Side-chain replacements in a minibinder for a CENP-V/GFA domain

The binder covers a surface of strands and loops on a CENP-V/GFA domain-containing protein from Herpotrichiellaceae, where aromatic and aliphatic side chains lie among charged ones. All structures here are computed, and effects on binding are judged by a model's score for the interface, without experiments.

Target: MSDDVINSPTSPTVKPKSKSYEGSCHCGRVRFTMKLSPPVEDGPVTSCNCSICAINGYLMVYPLESNITWLSGFDELTTYTFGKEKIAHSFCSTCGTSIGGKSTDPNFFADNRALNVRTLKGVDVDALRLRKVDGRNAEIKLPSDAPRKLSR

Starting binder, 80 residues in three helices: QKKKEEEEEEEEEKLEEELKKLIKQLKALMKKNNNKPAQQYLSWLIAQFWIAMNHYDNIAELLKTLIKEVKEPIKELKKQ

Predicted structure:
Amino acid sequence: MSDDVINSPTSPTVKPKSKSYEGSCHCGRVRFTMKLSPPVEDGPVTSCNCSICAINGYLMVYPLESNITWLSGFDELTTYTFGKEKIAHSFCSTCGTSIGGKSTDPNFFADNRALNVRTLKGVDVDALRLRKVDGRNAEIKLPSDAPRKLSR
Amino acid sequence: QKKKEEEEEEEEEKLEEELKKLIKQLKALMKKNNNKPAQQYLSWLIAQFWIAMNHYDNIAELLKTLIKEVKEPIKELKKQ
């Protein structure tokens, strides 16, 4: 795979485009922009069935924190941890909208933030291509329909 | 038994350190290679890691699996 052939009009490989989104909680207290490459609509978007993800209604993408601009309310988010407390989940303290989560371990994707796609303006969640992940059973699957774990 | 728990904890710590090194290497290569398959693979890896950090009973087996999975895109990106 080549991602450095961005300036060749004859290249068979095309650099993925990026798209910017506006997002907020329901009450509007928490507001942000997010830039993502490739766009959310190009998928897949992560849909995990574990209890926290199911209860919060998460549909997740994982932008770099540097590609998120917090317009208001970031410092007033309430965070929640459980288990080994390796993920801090954040929600609006006023209306309860689940914004997303972030690694508490600086060595494991701490420069990314999981954002709930349901908070993004103009995204038709019913049209998204989802990658379903079995967090309830903690099953690891390879991308692109890789074999089930017992076949590996 | 206390001794078994200490051995499992020590193994997990070694595997975490190896994975941390591989993740740093992967991220550096991805800054050089910003293509759609690489970004989609990173998204998948992050999702698996987040599941593991909260739910996996056998962290060592998860870490071994992730270490294996991370090495593949590192090899592919180095072909650039």
């Amino acid at each position: 795979m080549s991602d450095d052939v961005i300036n060749s009009p004859t290249s068979p490989t095309v650099k993925p485009k990026s798209k910017s989104y506006e997002g907020s909680c329901h009450c509007g207290r928490v507001r942000f922009t997010m830039k993502l490459s490739p766009p959310v609509e190009d998928g897949p978007v992560t849909s995990c069935n574990c209890s926290i993800c199911a209860i919060n209604g998460y549909l997740m993408v994982y932008p770099l924190e540097s590609n998120i601009t917090w317009l208001s309310g970031f410092d007033e988010l309430t965070t929640y941890t459980f288990g080994k407390e390796k993920i801090a989940h954040s929600f609006c303290s006023t209306c309860g909208t689940s914004i997303g989560g972030k690694s508490t371990d600086p060595n494991f994707f701490a420069d990314n933030r999981a954002l709930n796609v349901r908070t993004l303006k103009g995204v038709d969640v019913d049209a998204l291509r989802l990658r379903k992940v079995d967090g309830r059973n903690a099953e690891i699957k390879l991308p692109s329909d890789a074999p089930r774990k017992l076949s590996r | 038994q206390k001794k078994k728990e200490e051995e499992e904890e020590e193994e997990e710590e070694k595997l975490e350190e190896e994975l941390k090194k591989l993740i740093k290497q992967l991220k550096a290569l991805m800054k050089k290679n910003n293509n759609k398959p690489a970004q989609q693979y990173l998204s998948w890896l992050i999702a698996q890691f987040w599941i593991a950090m909260n739910h996996y009973d056998n962290i060592a087996e998860l870490l071994k699996t992730l270490i294996k999975e991370v090495k593949e895109p590192i090899k592919e990106l180095k072909k650039q």

Each mutant is built from and compared with the working design, the best so far. Replaced residues belong to the binder, and the partners they touch belong to the target.

Q: In helix 2, Ile46 packs against target Tyr62 and Phe109, and Asn54 against Phe82 and Ile87. What follows from Ile46 to Leu with Asn54 to Pro?

A: The mutant is far inferior by the score and has no reliable pose. Proline lacks a backbone amide hydrogen and probably disrupts the helix.

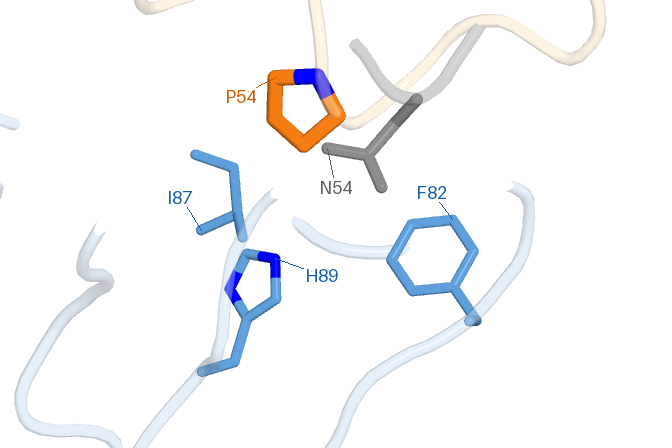
Asn54 to Pro near target Phe82, Ile87 and His89, with old side chains gray, new ones orange and target residues blue. Throughout, dashed lines are the polar contacts of just the one model drawn; the description keeps to bonds found in a majority of the models.

Q: What if Ile46 to Leu instead accompanies Ile51 to Val, at a helix 2 position touching target Val133?

A: The score is essentially unchanged, and the working design stays. Both residues keep their partners, Leu46 adding target Asn112 and Val51 adding Gly135. Gains elsewhere may offset a lost salt bridge from binder Lys36 to target Asp42.

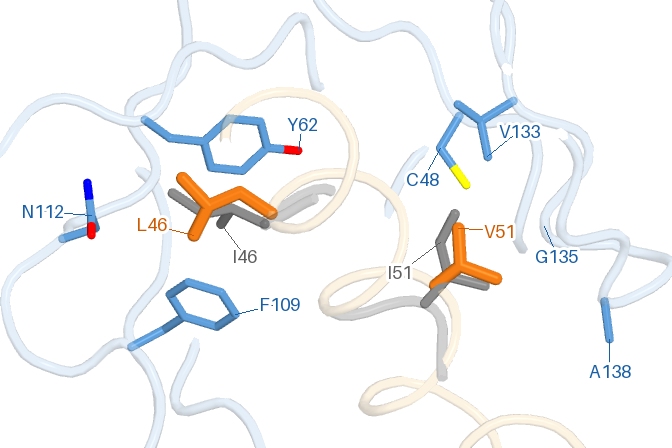
Ile51 to Val and Ile46 to Leu near target Val133, Tyr62 and Phe109.

Q: Gln39 rests on target Pro38, and His55 on Cys50. How do Gln39 to Glu and His55 to Met fare in helix 2?

A: They are predicted to diminish binding. The model cannot place the binder confidently, so contacts offer no explanation.

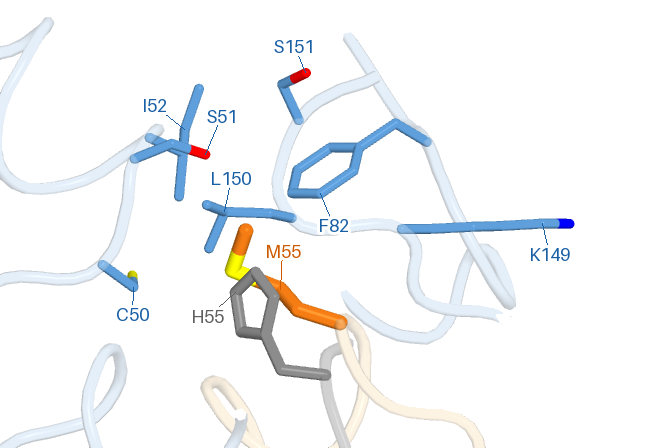
His55 to Met near target Cys50, Ile52 and Phe82.

Q: Loop residue Asn33 and helix 2 residue Ala38 lack steady partners, while Gln39 touches target Pro38. What about Asn33 to Ser, Ala38 to Val and Gln39 to Lys?

A: This mutant is inferior by the score, with an uncertain pose. Both charges have now accompanied a decline at position 39, though neither is tested alone.

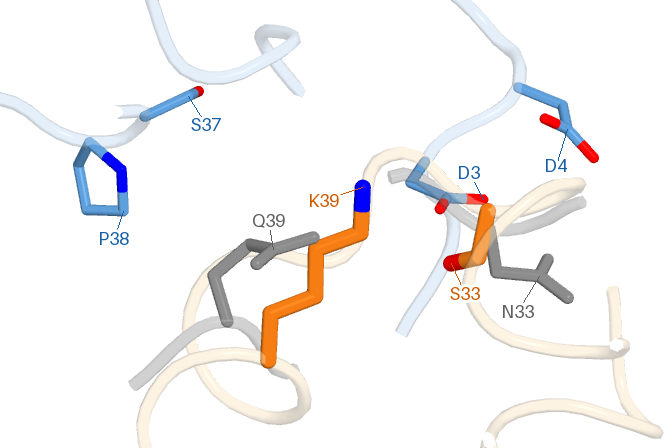
Asn33 to Ser and Gln39 to Lys, overlaid on the earlier pose, with target Ser37 and Pro38.

Q: Phe49 in helix 2 meets target Phe108 and Phe109; Leu62 in helix 3 meets Ile140. What do Phe49 to Met and Leu62 to Ile do?

A: Predicted binding diminishes, and no dependable pose emerges. Removing a ring from an aromatic cluster is a plausible cause.

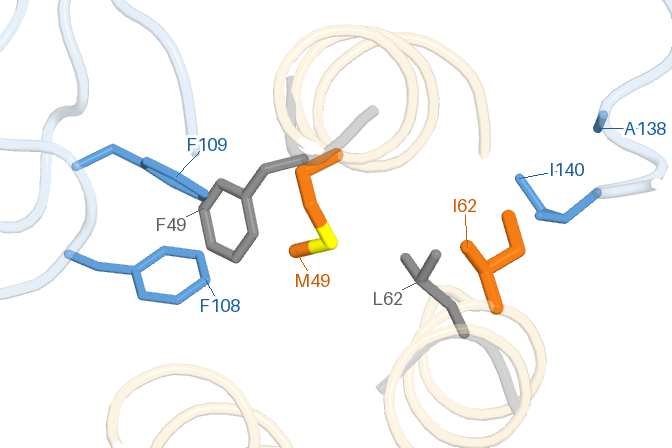
Phe49 to Met and Leu62 to Ile near target Phe108, Phe109 and Ile140.

Q: Loop residue Asn35 grazes target Pro16, Ile46 sits on Tyr62 and Phe109, and Ile59 in helix 3 grazes Lys84. How do Asn35 to Ile, Ile46 to Leu and Ile59 to Leu compare?

A: By the score they are inferior. The binder's placement is doubtful, leaving the cause unresolved.

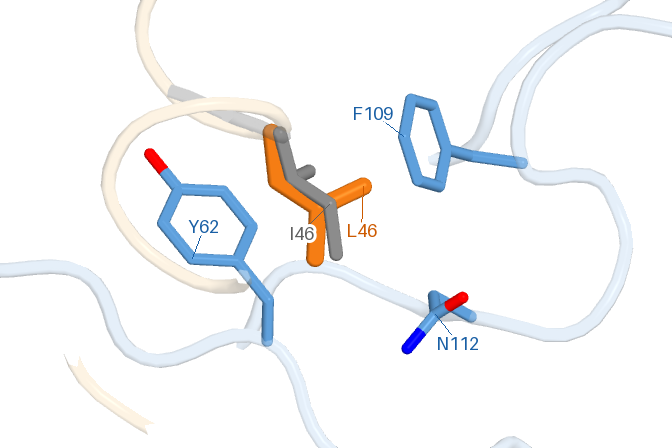
Ile46 to Leu near target Tyr62, Phe109 and Asn112.

Q: In helix 2, Ser43 brushes target Thr46 and Tyr62, and Leu45 contacts Phe109. What comes of Ser43 to Lys with Leu45 to Met?

A: The pair is predicted to diminish binding and yields no trustworthy pose. Lysine may bring a charge into the interface without a partner.

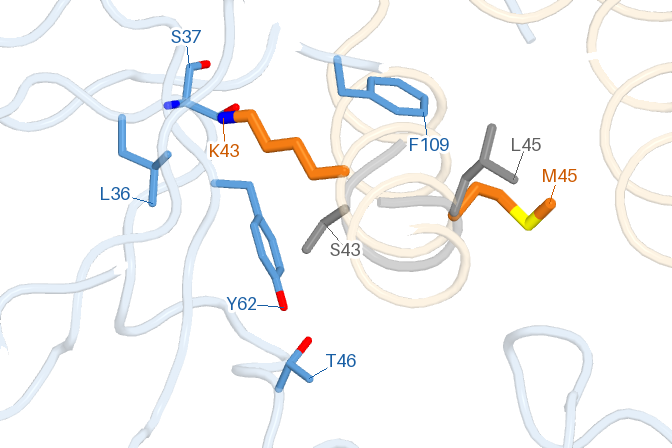
Ser43 to Lys and Leu45 to Met, overlaid on the earlier pose, near target Thr46, Tyr62 and Phe109.

Q: Lys27 in helix 1 touches target Phe109 and forms a salt bridge with Asp111; Asn54 touches Phe82 and Ile87. What about Lys27 to Glu with Asn54 to Asp?

A: The result is inferior by the score, its pose unsettled. Glu27 would presumably repel the aspartate that lysine attracts.

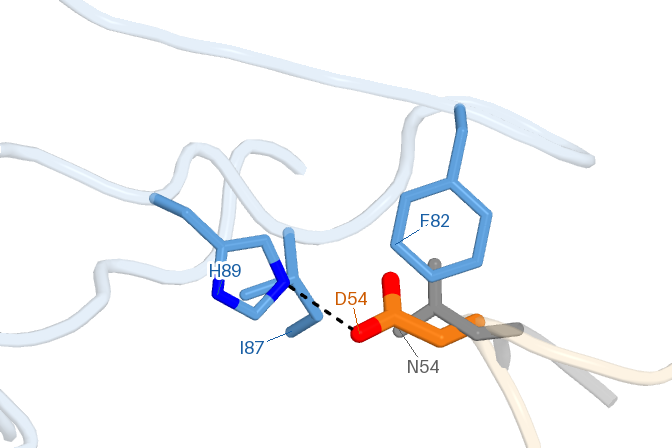
Asn54 to Asp near target Phe82, Ile87 and His89.

Q: Ala47 in helix 2 lies against target Thr46 and Tyr62, while Glu76 in helix 3 has no steady partner. What if Asn54 to Asp joins Ala47 to Arg and Glu76 to Arg?

A: Predicted binding diminishes sharply, without a credible pose. Arginine is probably too bulky for alanine's space.

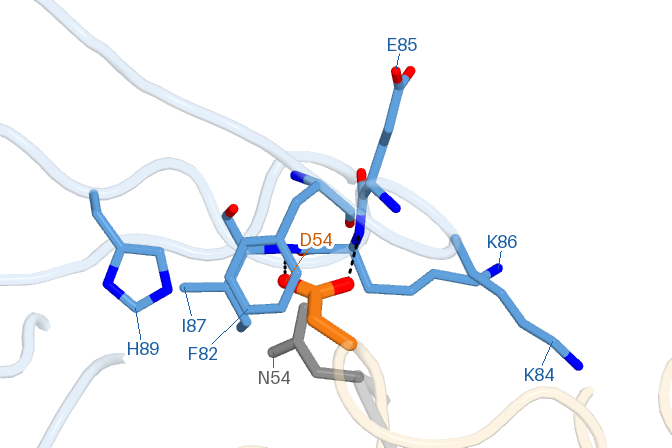
Asn54 to Asp near target Phe82, Lys86, Ile87 and His89.

Q: Lys4 in helix 1 has no steady partner, Ser43 skims target Thr46 and Tyr62, and Asn54 meets Phe82 and Ile87. What follows from Lys4 to Arg, Ser43 to Gln and Asn54 to Glu?

A: The mutant is superior by the score and becomes the working design. Gln43 packs on target Tyr62 and hydrogen-bonds to its backbone. Glu54 keeps the old packing and adds a hydrogen bond to His89, while Arg4 remains unengaged. The new bonds probably help, though their shares cannot be separated.

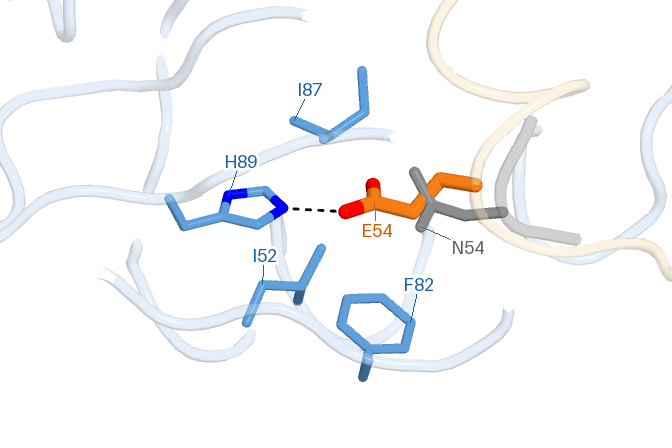
Asn54 to Glu near target Phe82, Ile87 and His89.

Q: In helix 2, Trp44 covers target Arg131 and Ile140 through Pro143, hydrogen-bonding to the Lys141 backbone. Trp50 contacts Tyr62, Ile87, Gly101, Lys102 and Ala114. How do Trp44 to Glu and Trp50 to Phe fare?

A: They are predicted to boost binding, and both are carried forward. Glu44 touches target Pro44 and Arg131, whose positive charge should suit it. Phe50 keeps every partner except Gly101, suggesting that a smaller ring suffices in this pocket.

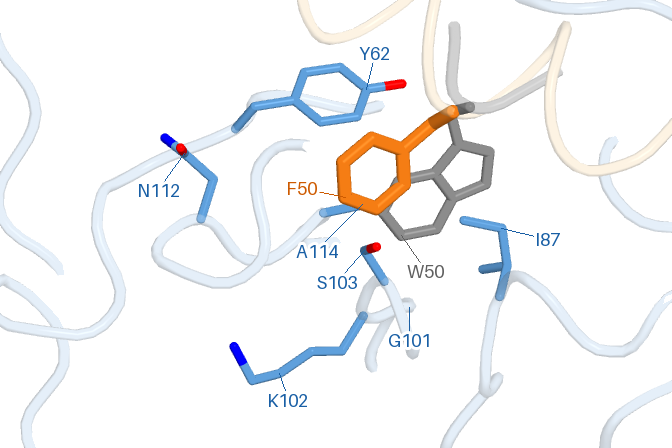
Trp50 to Phe among target Tyr62, Ile87, Lys102 and Ala114.

Q: Ile46 now contacts target Tyr62, Phe109 and Asn112; Lys71 in helix 3 has no steady partner. What about Ile46 to Leu with Lys71 to Gln?

A: The score rates this mutant inferior. Leu46 keeps the same partners and Gln71 gains none, so their contacts do not explain the decline. Elsewhere, binder Ile23 and Lys27 leave target Phe108 and Phe109, respectively.

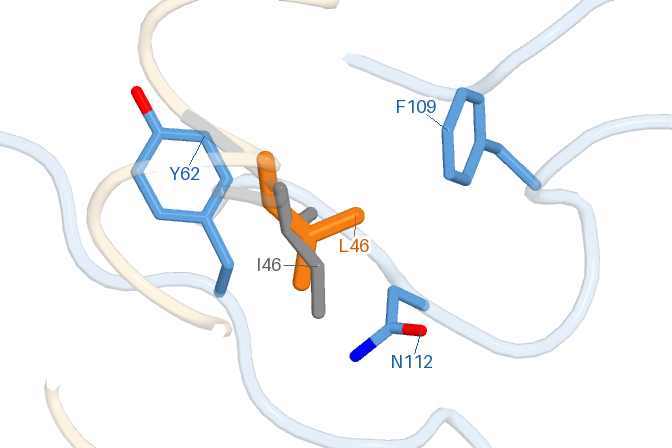
Ile46 to Leu beside target Tyr62, Phe109 and Asn112.

Q: Met53 in helix 2 packs against target Lys86 and Phe108. What happens when Met53 to His accompanies Lys71 to Gln?

A: A large loss of binding is predicted. The pose shifts, and His53 trades Phe108 for Ile87. A rigid, polar ring may fit here less well than flexible methionine.

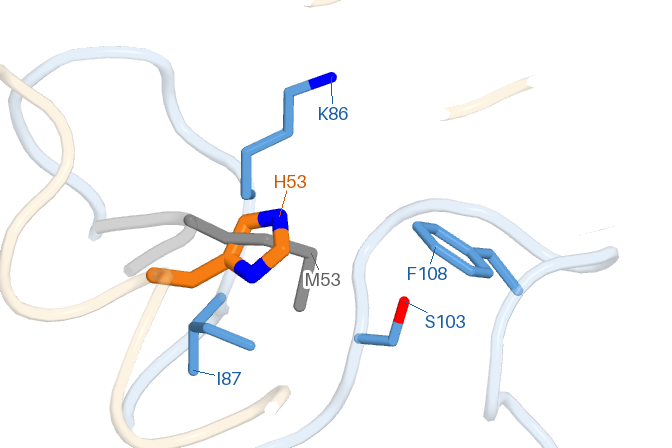
Met53 to His near target Lys86, Ile87 and Phe108.

Q: Ala47 lies on target Thr46 and Tyr62, and Ile59 scarcely reaches Lys84. What do Ala47 to Gly and Ile59 to Phe do?

A: Together they are superior by the score and enter the working design. Gly47 only grazes Tyr62, while Phe59 and binder Leu63 now pack on target Phe108. Aromatic packing may be responsible, or glycine may relieve crowding.

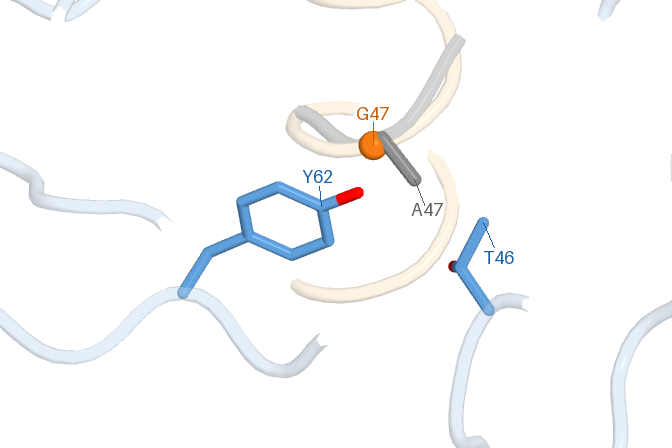
Ala47 to Gly beside target Thr46 and Tyr62.

Q: Loop residue Asn34 brushes target Lys15 and Pro16, Gln39 touches Pro38, and Met53 touches Lys86 and Phe108. How do Asn34 to Glu, Gln39 to Arg and Met53 to His compare?

A: They are far inferior by the score. Glu34 forms a salt bridge with Lys15, Arg39 hydrogen-bonds to Ser37, and His53 adds Ile87. However, binder Phe59 and Leu63 lose target Phe108, which may outweigh those gains.

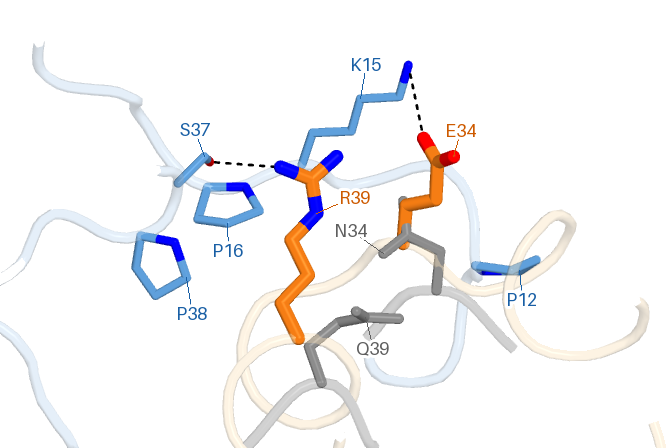
Gln39 to Arg and Asn34 to Glu near target Lys15, Ser37 and Pro38.

Q: Lys36 in helix 2 packs on target Pro38 and forms a salt bridge with Asp42. What if Lys36 to Tyr joins Met53 to His?

A: Predicted binding diminishes greatly. In a shifted pose, Tyr36 lies along target Thr13 through Pro16 with a backbone hydrogen bond to Pro12, and His53 touches only Ile87. Losing the salt bridge may compound the effect of histidine.

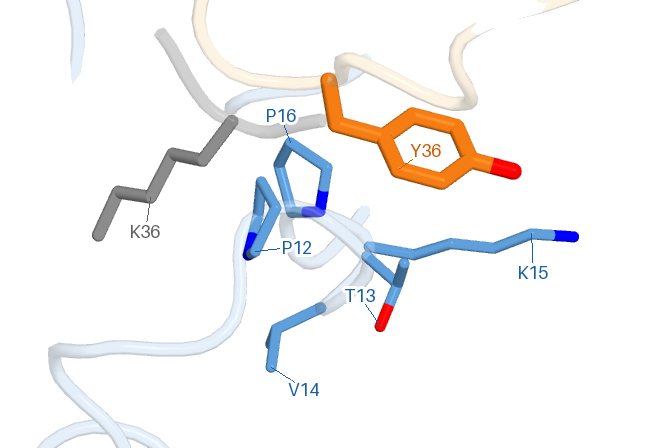
Lys36 to Tyr near target Pro12 through Pro16, with the old binder overlaid on the new pose.

Q: Asn35 lightly touches target Pro16. What follows from Asn35 to Phe alongside Gln39 to Arg and Met53 to His?

A: By the score, the mutant is much inferior. The pose moves, Phe35 reaches target Ala146, Pro147 and Leu150, and binder Lys27 loses its salt bridge to Asp111. Histidine is the common suspect in these steep declines, although here it keeps methionine's partners.

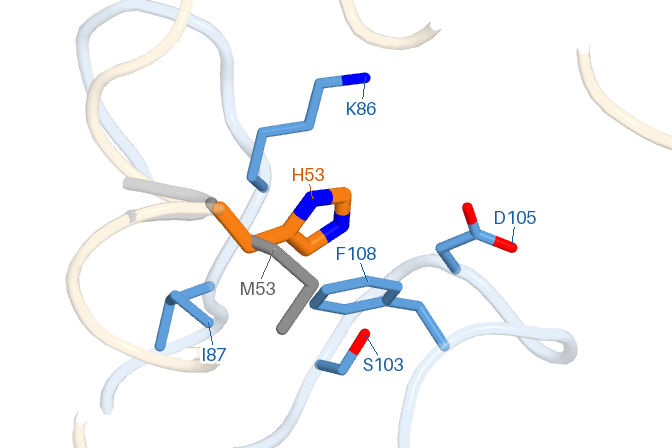
Met53 to His near target Lys86, Asp105 and Phe108.

Q: In helix 2, Glu44 now forms a salt bridge with target Arg131, Leu45 lacks a steady partner, and Gln48 touches Pro143. What about Glu44 to Gln, Leu45 to Val and Gln48 to His?

A: These replacements are predicted to diminish binding. Val45 reaches target Leu142 and His48 contacts Ile140 through Leu142, but neutral Gln44 loses the salt bridge, a likely cost.

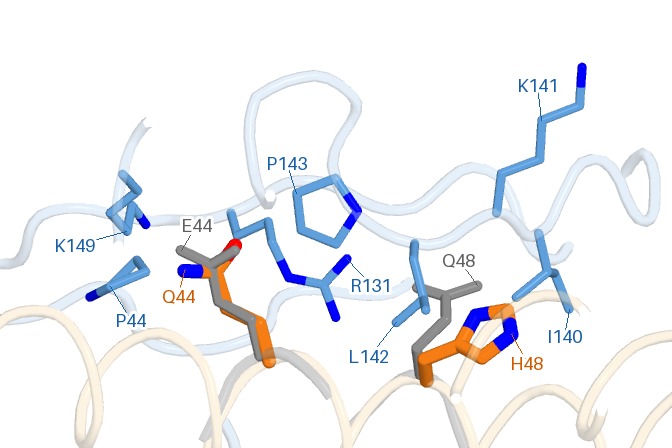
Glu44 to Gln and Gln48 to His near target Arg131 and Ile140 through Pro143.

Q: Ala38 grazes target Leu150, Glu54 meets Phe82, Ile87 and His89, and Phe59 packs on Phe108. How do Ala38 to Val, Glu54 to Asp and Phe59 to Tyr fare?

A: The combination is inferior by the score. Val38 packs on Leu150, and Asp54 retains glutamate's contacts, including the hydrogen bond. Tyr59 leaves Phe108 for Lys84 and Lys86, perhaps because its hydroxyl prefers polar surroundings.

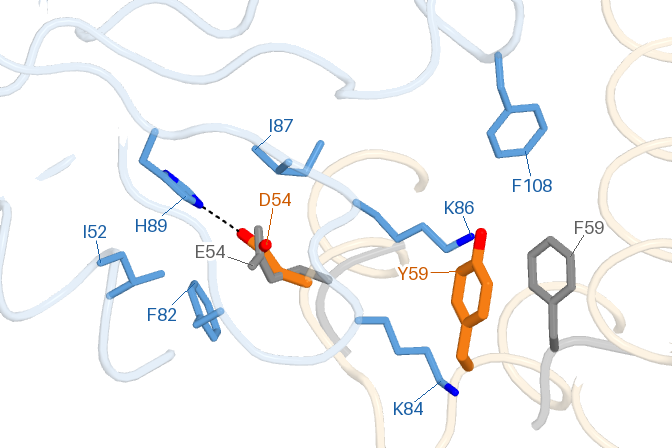
Glu54 to Asp and Phe59 to Tyr near target His89, Lys84, Lys86 and Phe108.

The best design overall carries Lys4 to Arg, Ser43 to Gln, Trp44 to Glu, Ala47 to Gly, Trp50 to Phe, Asn54 to Glu and Ile59 to Phe. It is far superior to the start by the score, with a confidently modelled interface.

Final binder: QKKREEEEEEEEEKLEEELKKLIKQLKALMKKNNNKPAQQYLQELIGQFFIAMEHYDNFAELLKTLIKEVKEPIKELKKQ

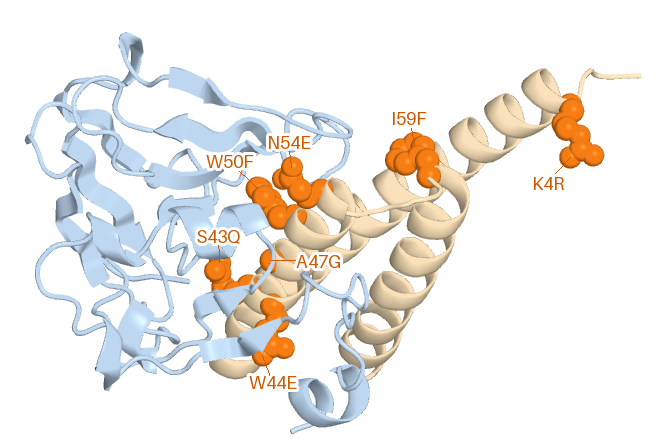
The final complex, with the target pale blue, the binder pale orange and side chains differing from the start as orange spheres.

The predictions favor hydrophobic cover for target Phe108 and Phe109, supplied by binder Leu19, Ile23, Ile46, Phe49, Met53, Phe59 and Leu63. Beside target Tyr62, they favor a tiny residue at binder position 47, phenylalanine at 50 and a hydrogen-bonding glutamine at 43. Charged side chains fit where they have partners: binder Lys27 with target Asp111, Lys36 with Asp42, Glu44 with Arg131, and Glu54 with His89.

Because replacements come in groups, individual preferences remain inferences. The predictions argue most strongly against histidine at binder position 53, proline at 54 and arginine at 47. They also discourage a charge at 39, tyrosine at 59, and giving up established salt bridges for extra packing at the edges.